Mutations in a helical minibinder against a Burkholderiales IrrE N-terminal-like domain-containing protein

A lone phenylalanine, in the company of aliphatic and basic side chains, marked the site examined on the target, an IrrE N-terminal-like domain-containing protein from Burkholderiales. Every structure and effect described here was computed by modelling and assessing the interface, and none was measured.

Target sequence: MNTLAFASPEPCNLGKKAVGDLAEKVARHIQYEIGSDLESLVARLGGEIRYQDIWALDSSESGSIEIHGDNKFVVTLAAHTSRARDRFTIAHELGHYFLHYRLPRVKGRDIGPMRAARYGGDQAEVEANWFAASFLMPEAKFTEAFHATAGDLVALASQFGVSTSAAGVRAKSLGL

Starting sequence of the 64-residue binder: GEEEIERQVADLRRRVILNSIDHILLALVSGEKEDANKKLKRLAKEIAKLKKQLAAKEAELAAA

Backbone model:
């Protein structure tokens, strides 16, 4: 039996606003409700969530996605991370799924199975972070909530199901 | 049986969702290019076909 070779994600090279707009449209289409559970959403897309012990061989990963075909993928999370961290990681890996797997394929590229592991630094990882932020914290709703709470990052984090750090980064990113 | 019908319904729902997202992805990055417009029309037809198949299978499940 042959072992599948996994491609790495290539940047889609869309700008931050375009990625954000795309993420918001995807979230609306799959009926993501702000703050709600992501595990059932992943299951509906054909995905599986797996938790990895910190003793696993690839302990440098904070999360990963393996895409085995156009209808099946596995998101792996660290076993002991917070709910907010897990939710951001899931959204980040969905960014890889839509931006770096499905988008090239609809444009006509023959992308085979793909594996992305969440490390810092490269453009594809930046794009996946942009996707996750806009998916979880859509601009209009986040801006409205920011003003309604007078910028209370704890309240925003709770409402959107993210960390206070992520909410703070989002507010700065949006000029709030 | 009913279990197989349920799996077929879930598969059709997933295919509708993913093809609809593919349509969104292509539309956002394509602009008004003629080749992309042909692909968008093909995807729209496939989505419509899948929705009809889904509705029929859902009716079958409800009757089971």

The binder met the target through its first helix. Each design was compared with the parent sequence, meaning the best sequence up to that point, from which it was made.

Design 1. D22Y was predicted to be severely damaging. In the parent sequence, D22 on the binder's first helix formed a salt bridge with target R102 and rested against target V106. With tyrosine there, the binder could not be placed reliably on the target. Loss of the charge pair was a plausible cause, although the bulk of the ring may also have mattered. Aspartate was retained.

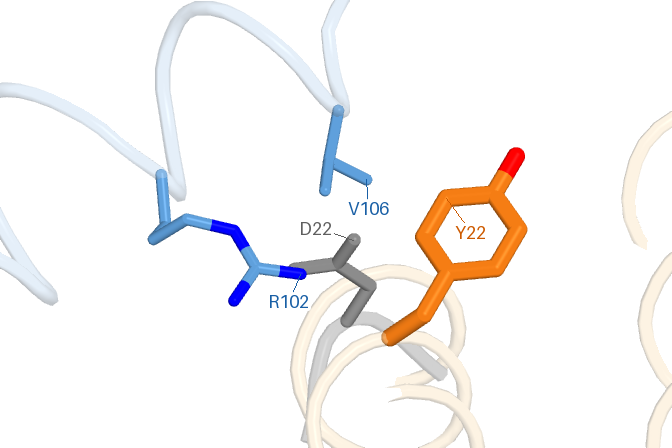
Binder mutation D22Y beside target R102 and V106, with the old side chain in gray, the new one in orange and the target residues in blue. Throughout, dashed lines are the polar contacts of just the one model drawn; the discussion ignores those that don't recur across predictions.

Design 2. Predicted affinity decreased with L25W. Binder L25, on the first helix, lay against target L22, R102 and L103. Tryptophan kept the two leucines, lost R102 and reached target F98 and L99, while binder L18 and I21 gained contacts with target F98 and H29, respectively. The wider contact brought no benefit, perhaps because the rigid indole fitted this hydrophobic patch less well than leucine. The mutation was dropped.

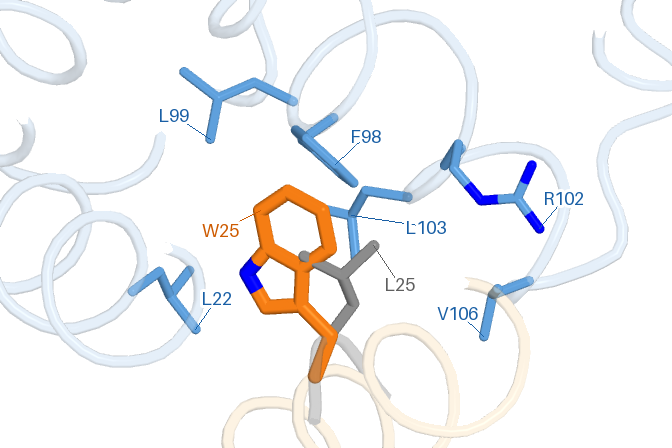
Binder mutation L25W with target L22, F98, L99, R102, L103 and V106.

Design 3. I24M was predicted to stabilize the complex. Isoleucine at this first-helix position touched target K25 and H29. Methionine preserved both contacts and added target V26, and binder I21 also came against target H29. The longer, unbranched side chain probably reached nonpolar surface that isoleucine could not. I24M entered the parent sequence.

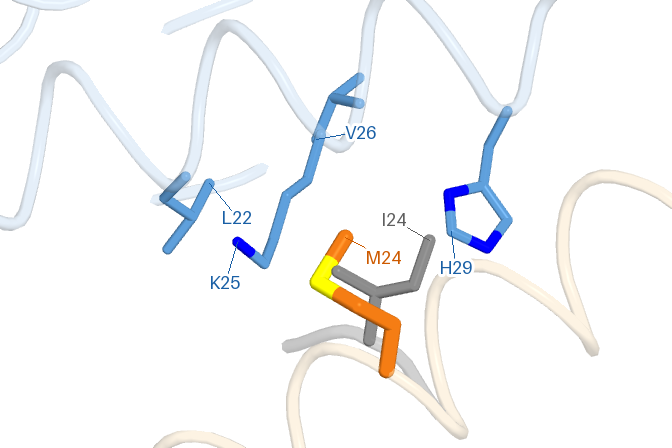
Binder mutation I24M with target L22, K25, V26 and H29.

Design 4. S30D was predicted to be harmless, with no clear gain. S30, on the binder's first helix, had no consistent partner, and aspartate only grazed target K107. The charges were complementary, but no salt bridge formed in this model, which may explain the lack of effect. The parent sequence was unchanged.

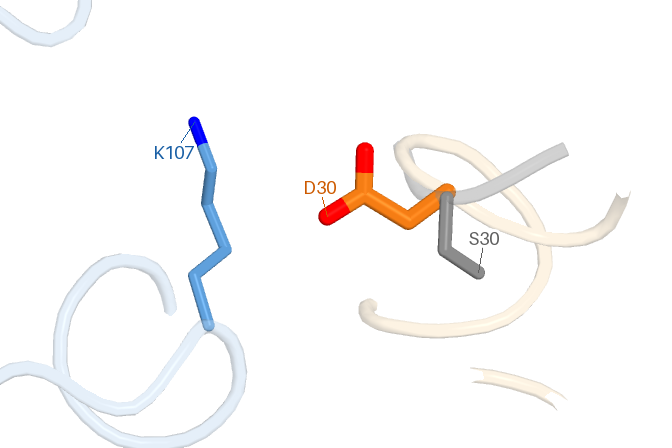
Binder mutation S30D with target K107.

Design 5. With L28S, predicted affinity increased. Leucine on the first helix had rested against target L22 and K25, whereas serine formed a hydrogen bond to K25. Elsewhere, binder L26 gained contact with target K107, binder K39 on the second helix hydrogen-bonded to the backbone of that lysine, and binder L25 lost contact with target R102. The benefit may have come from the new polar contact or from a small shift in how the binder sat. L28S was carried forward with I24M.

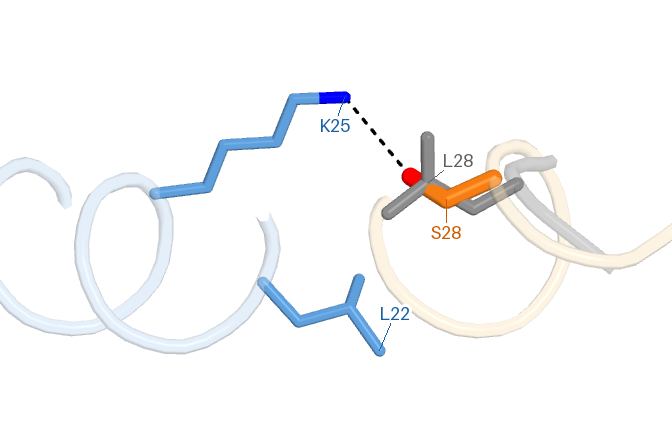
Binder mutation L28S with target L22 and K25.

Design 6. L18P + D22L + M24R + L43G was predicted to destabilize the complex greatly. In the parent sequence, L18 contacted target N71 and R102, D22 paired with target R102, M24 lay across target K25, V26 and H29, and second-helix L43 brushed target V106. No dependable arrangement emerged for the variant. Proline and glycine tend to weaken helices, leucine cannot form a salt bridge, and arginine would bring positive charge near target K25, but these possible causes could not be separated. None of the mutations was kept.

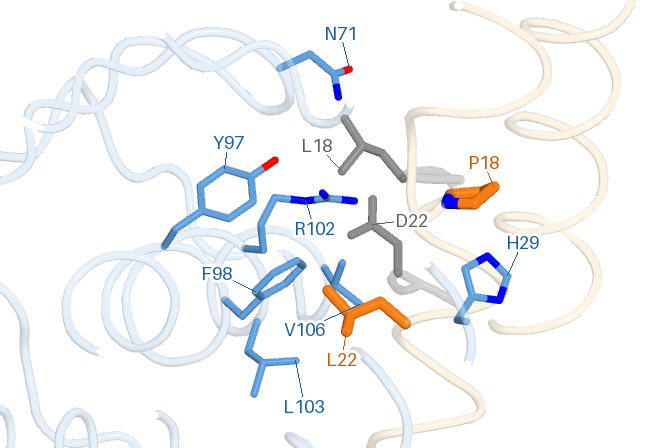
Binder mutations L18P + D22L with target residues including N71, F98, R102 and V106.

Design 7. S30D, made this time in the parent sequence carrying L28S, was predicted to be advantageous. Serine again had no stable contact, but aspartate now formed a salt bridge with target K107. Only L28S distinguished this design from design 4, and it had brought binder L26 and K39 into contact with the same lysine. It may therefore have placed the two charges within reach of each other. S30D joined the parent sequence.

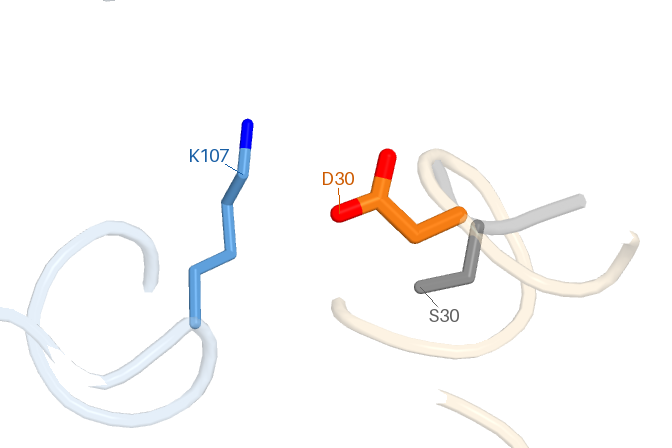
Binder mutation S30D with target K107.

Design 8. Predicted affinity decreased sharply with L18N + S20N + L26A + S28D, all on the first helix. Binder L18 had contacted target N71 and R102, S20 had lightly touched target H29, L26 had leaned on target V106 and K107, and S28 had hydrogen-bonded to target K25. The modelled complex was too uncertain for new contacts to be assigned. Removing the nonpolar surface of two leucines was one possible cause, though no mutation was tested alone. The set was discarded.

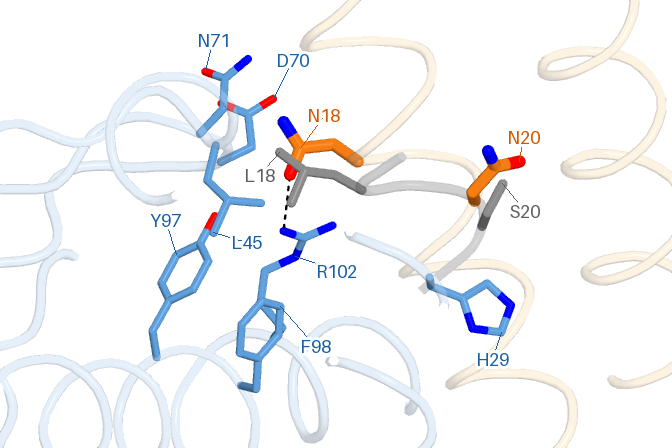
Binder mutations L18N + S20N with target residues including H29, N71, F98 and R102.

Design 9. I21V was predicted to be tolerated, leaving the design about level with the parent sequence. Binder I21, on the first helix, sat against target V26, H29 and F98. Valine, shorter by one carbon, kept H29 and F98. Binder I17 settled against target I30, and binder R14 came near the like charge of target K72. These small gains and losses may have cancelled, and the parent sequence stayed as it was.

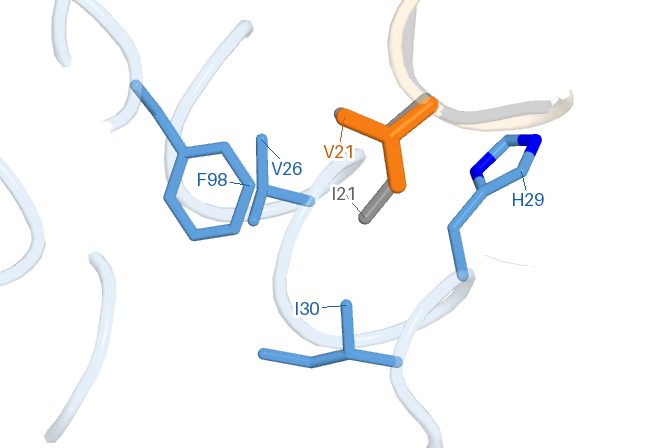
Binder mutation I21V with target V26, H29, I30 and F98.

Design 10. K39T left predicted affinity essentially unchanged. The lysine on the binder's second helix had donated a hydrogen bond to the backbone of target K107, whereas the shorter threonine only skimmed target V106. That bond thus appeared to contribute little, as is common for flexible lysines that can also bond to water. K39 was retained.

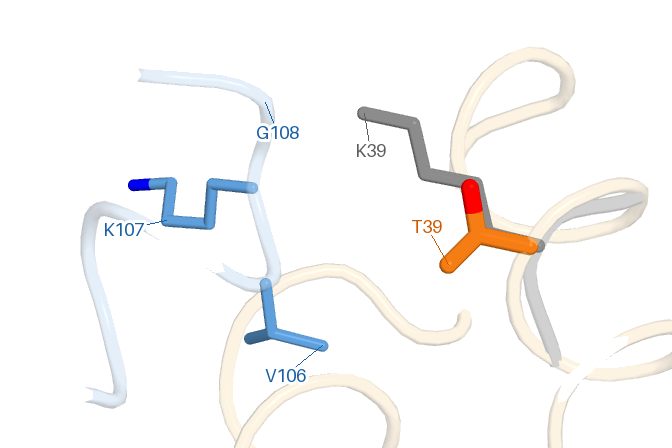
Binder mutation K39T with target V106, K107 and G108.

Design 11. E46K was predicted to be neither helpful nor harmful. Neither glutamate nor lysine at this second-helix position made a persistent contact with the target, which probably explained why even a reversal of charge passed without effect. The mutation was not adopted.

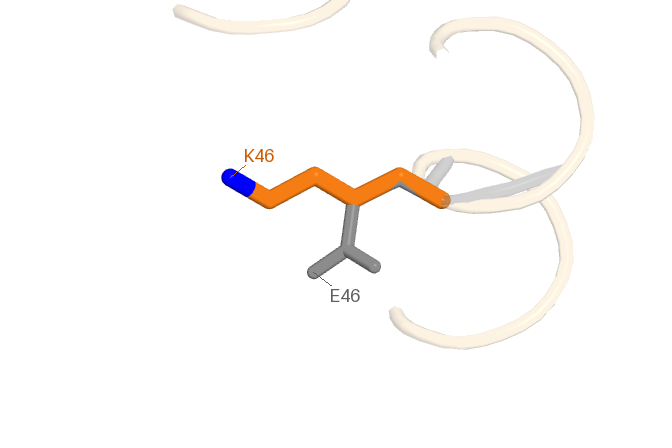
Binder mutation E46K, with no target residue near enough to be drawn.

Design 12. Predicted affinity stayed about the same with I17L. Binder I17, on the first helix, made only glancing contact with target I30 and L45. Leucine lay more fully against I30, but binder I21 lost its contact with target V26. One nonpolar contact seemed to have been traded for another, and isoleucine was kept.

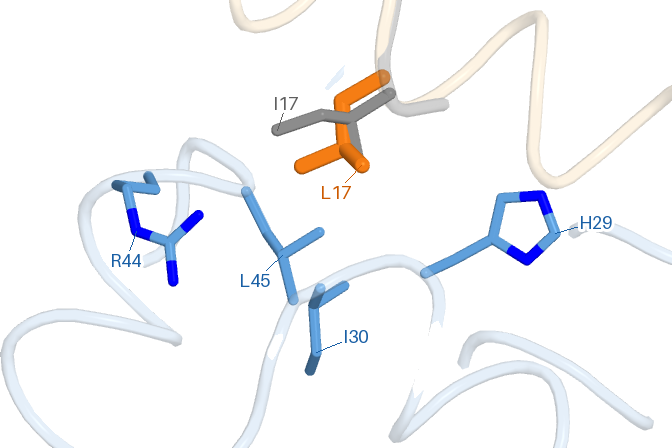
Binder mutation I17L with target H29, I30, R44 and L45.

Design 13. R14K + I17Y + L25E + K39E was predicted to be very harmful. Binder R14 had hydrogen-bonded to the backbone of target R44 and lain along target L45 and G46; lysine bonded to the backbone of target N71 instead. Binder Y17 spread over target I30, R44 and L45, while E39 gave up the bond to target K107 and only brushed target V106. Binder E25 sat among target L22, F98 and L103. In addition, binder I21 exchanged target V26 and H29 for I30, and binder L26 lost target K107. A carboxylate in a hydrophobic patch was a likely liability, but its share of the effect was not isolated. The parent sequence was retained.

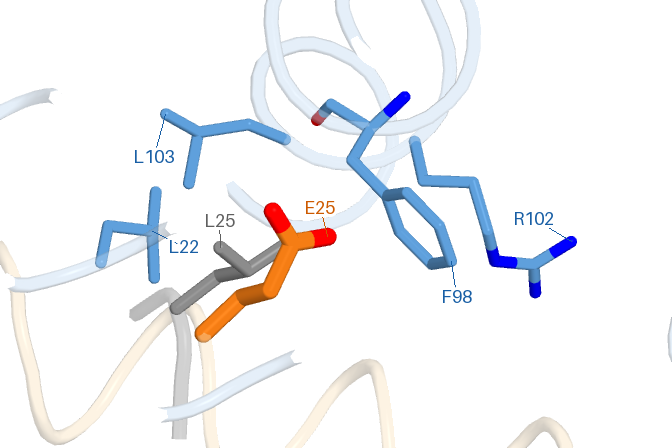
Binder mutation L25E with target L22, F98, R102 and L103.

Design 14. I21L was predicted to destabilize the complex. Leucine preserved the contacts of isoleucine with target V26, H29 and F98 and added target I30, so the contacts alone did not explain the result. Since valine had been tolerated, the position may have preferred a side chain branched at the beta carbon. I21L was not kept.

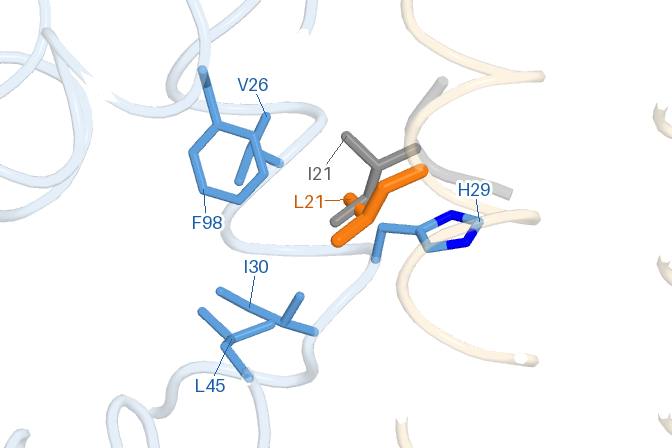
Binder mutation I21L with target V26, H29, I30, L45 and F98.

Design 15. I21W brought a large decrease in predicted affinity. Tryptophan kept target H29 and F98, lost V26 and extended to I30 and L45. Binder M24 parted from target H29, while binder L25 regained target R102. The bulky ring probably disturbed the neighbouring packing, in keeping with a preference for compact, beta-branched residues here. The design was set aside.

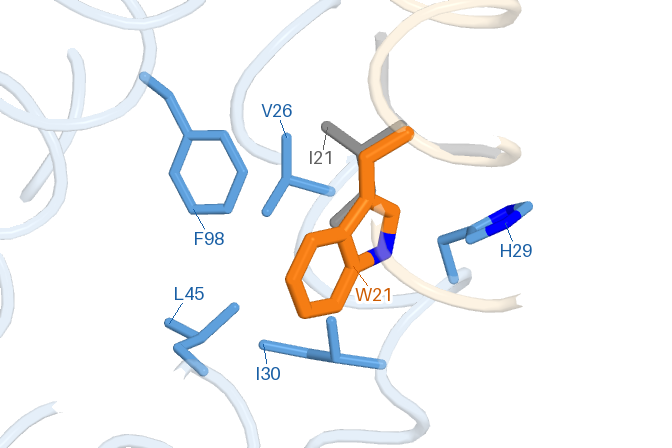
Binder mutation I21W with target V26, H29, I30, L45 and F98.

Design 16. R14F was predicted to be highly damaging. Phenylalanine at this first-helix position still lay against target L45 and G46 and also touched target N71, but its ring could not replace the hydrogen bond from arginine to the backbone of target R44. Binder I21 and M24 lost target V26 and H29, respectively, and binder L25 gained target R102. Arginine may thus have helped to position the helix over several turns. It remained in the parent sequence.

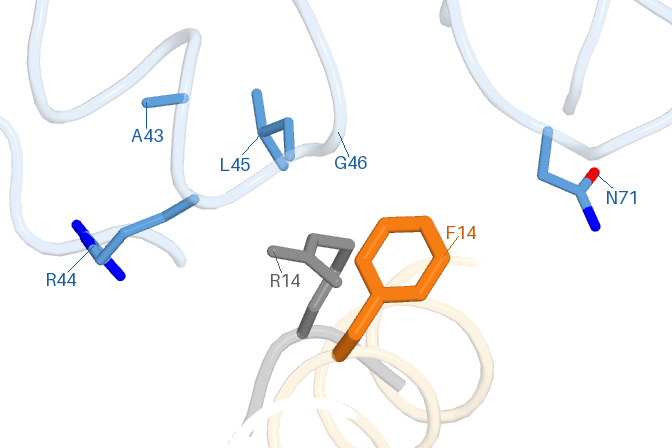
Binder mutation R14F with target A43, R44, L45, G46 and N71.

Design 17. Predicted affinity decreased steeply with L25F. Leucine had contacted target L22 and L103, to which phenylalanine added V26 and F98. Binder I17 gained target I30, but binder L26 lost target K107 and binder V29 lost target L103. The ring may have eased that end of the helix away from the target. The larger tryptophan had cost less, albeit in an earlier parent sequence, which suggested that shape mattered as well as volume. Leucine was retained.

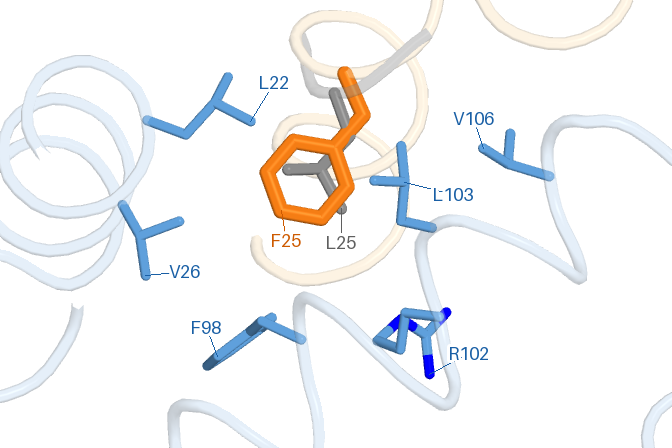
Binder mutation L25F with target L22, V26, F98, R102, L103 and V106.

Design 18. E2K + I21V + N37Q + E46I was predicted to be helpful. Binder position 2 on the first helix and positions 37 and 46 on the second had no lasting target contact before or after mutation. As in design 9, V21 kept target H29 and F98 but not V26, and binder I17 came against target I30. Because I21V alone had been neutral, the gain presumably involved the other mutations or their combination with it, in a way the contacts did not reveal. All four were kept.

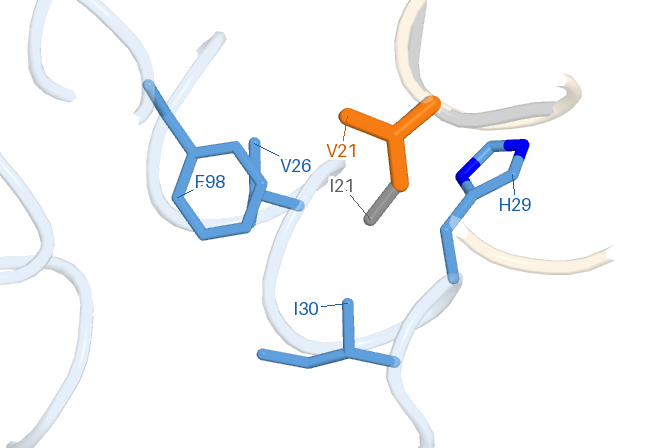
Binder mutation I21V with target V26, H29, I30 and F98.

The best design overall was design 18, which carried E2K + I21V + I24M + L28S + S30D + N37Q + E46I. Its predicted affinity was far higher than that of the starting sequence, and its interface was modelled with confidence.

Final sequence: GKEEIERQVADLRRRVILNSVDHMLLASVDGEKEDAQKKLKRLAKIIAKLKKQLAAKEAELAAA

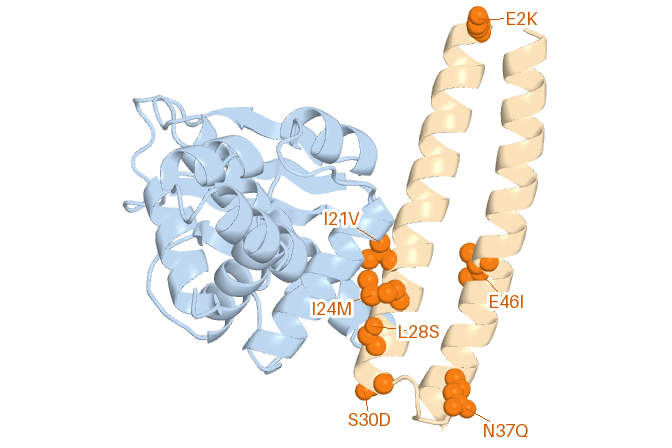
The whole final complex, with the target in pale blue, the binder in pale orange and the side chains that differ from the start as orange spheres.

The predictions favored a binder helix with an aliphatic centre and polar partners for the target's basic residues. At the centre, they preferred valine or isoleucine at binder position 21 against target H29 and F98, methionine at 24 across target K25, V26 and H29, and leucine at 25 against target L22 and L103. Binder L18, L26 and V29 extended this surface, although none was varied alone. Around it, the favored residues were arginine at 14 beside target R44 to G46, aspartate at 22 paired with target R102, serine at 28 bonded to target K25 and, once that serine was present, aspartate at 30 paired with target K107.

Second-helix positions 39 and 46 tolerated the single mutations tried, as did position 17. The predictions disfavored the aromatic residues tried at binder positions 14, 21, 22 and 25, even where they touched more of the target, and also leucine at 21. Proline within the contact helix and charge in its hydrophobic centre appeared best avoided too, though that evidence came only from combined mutations.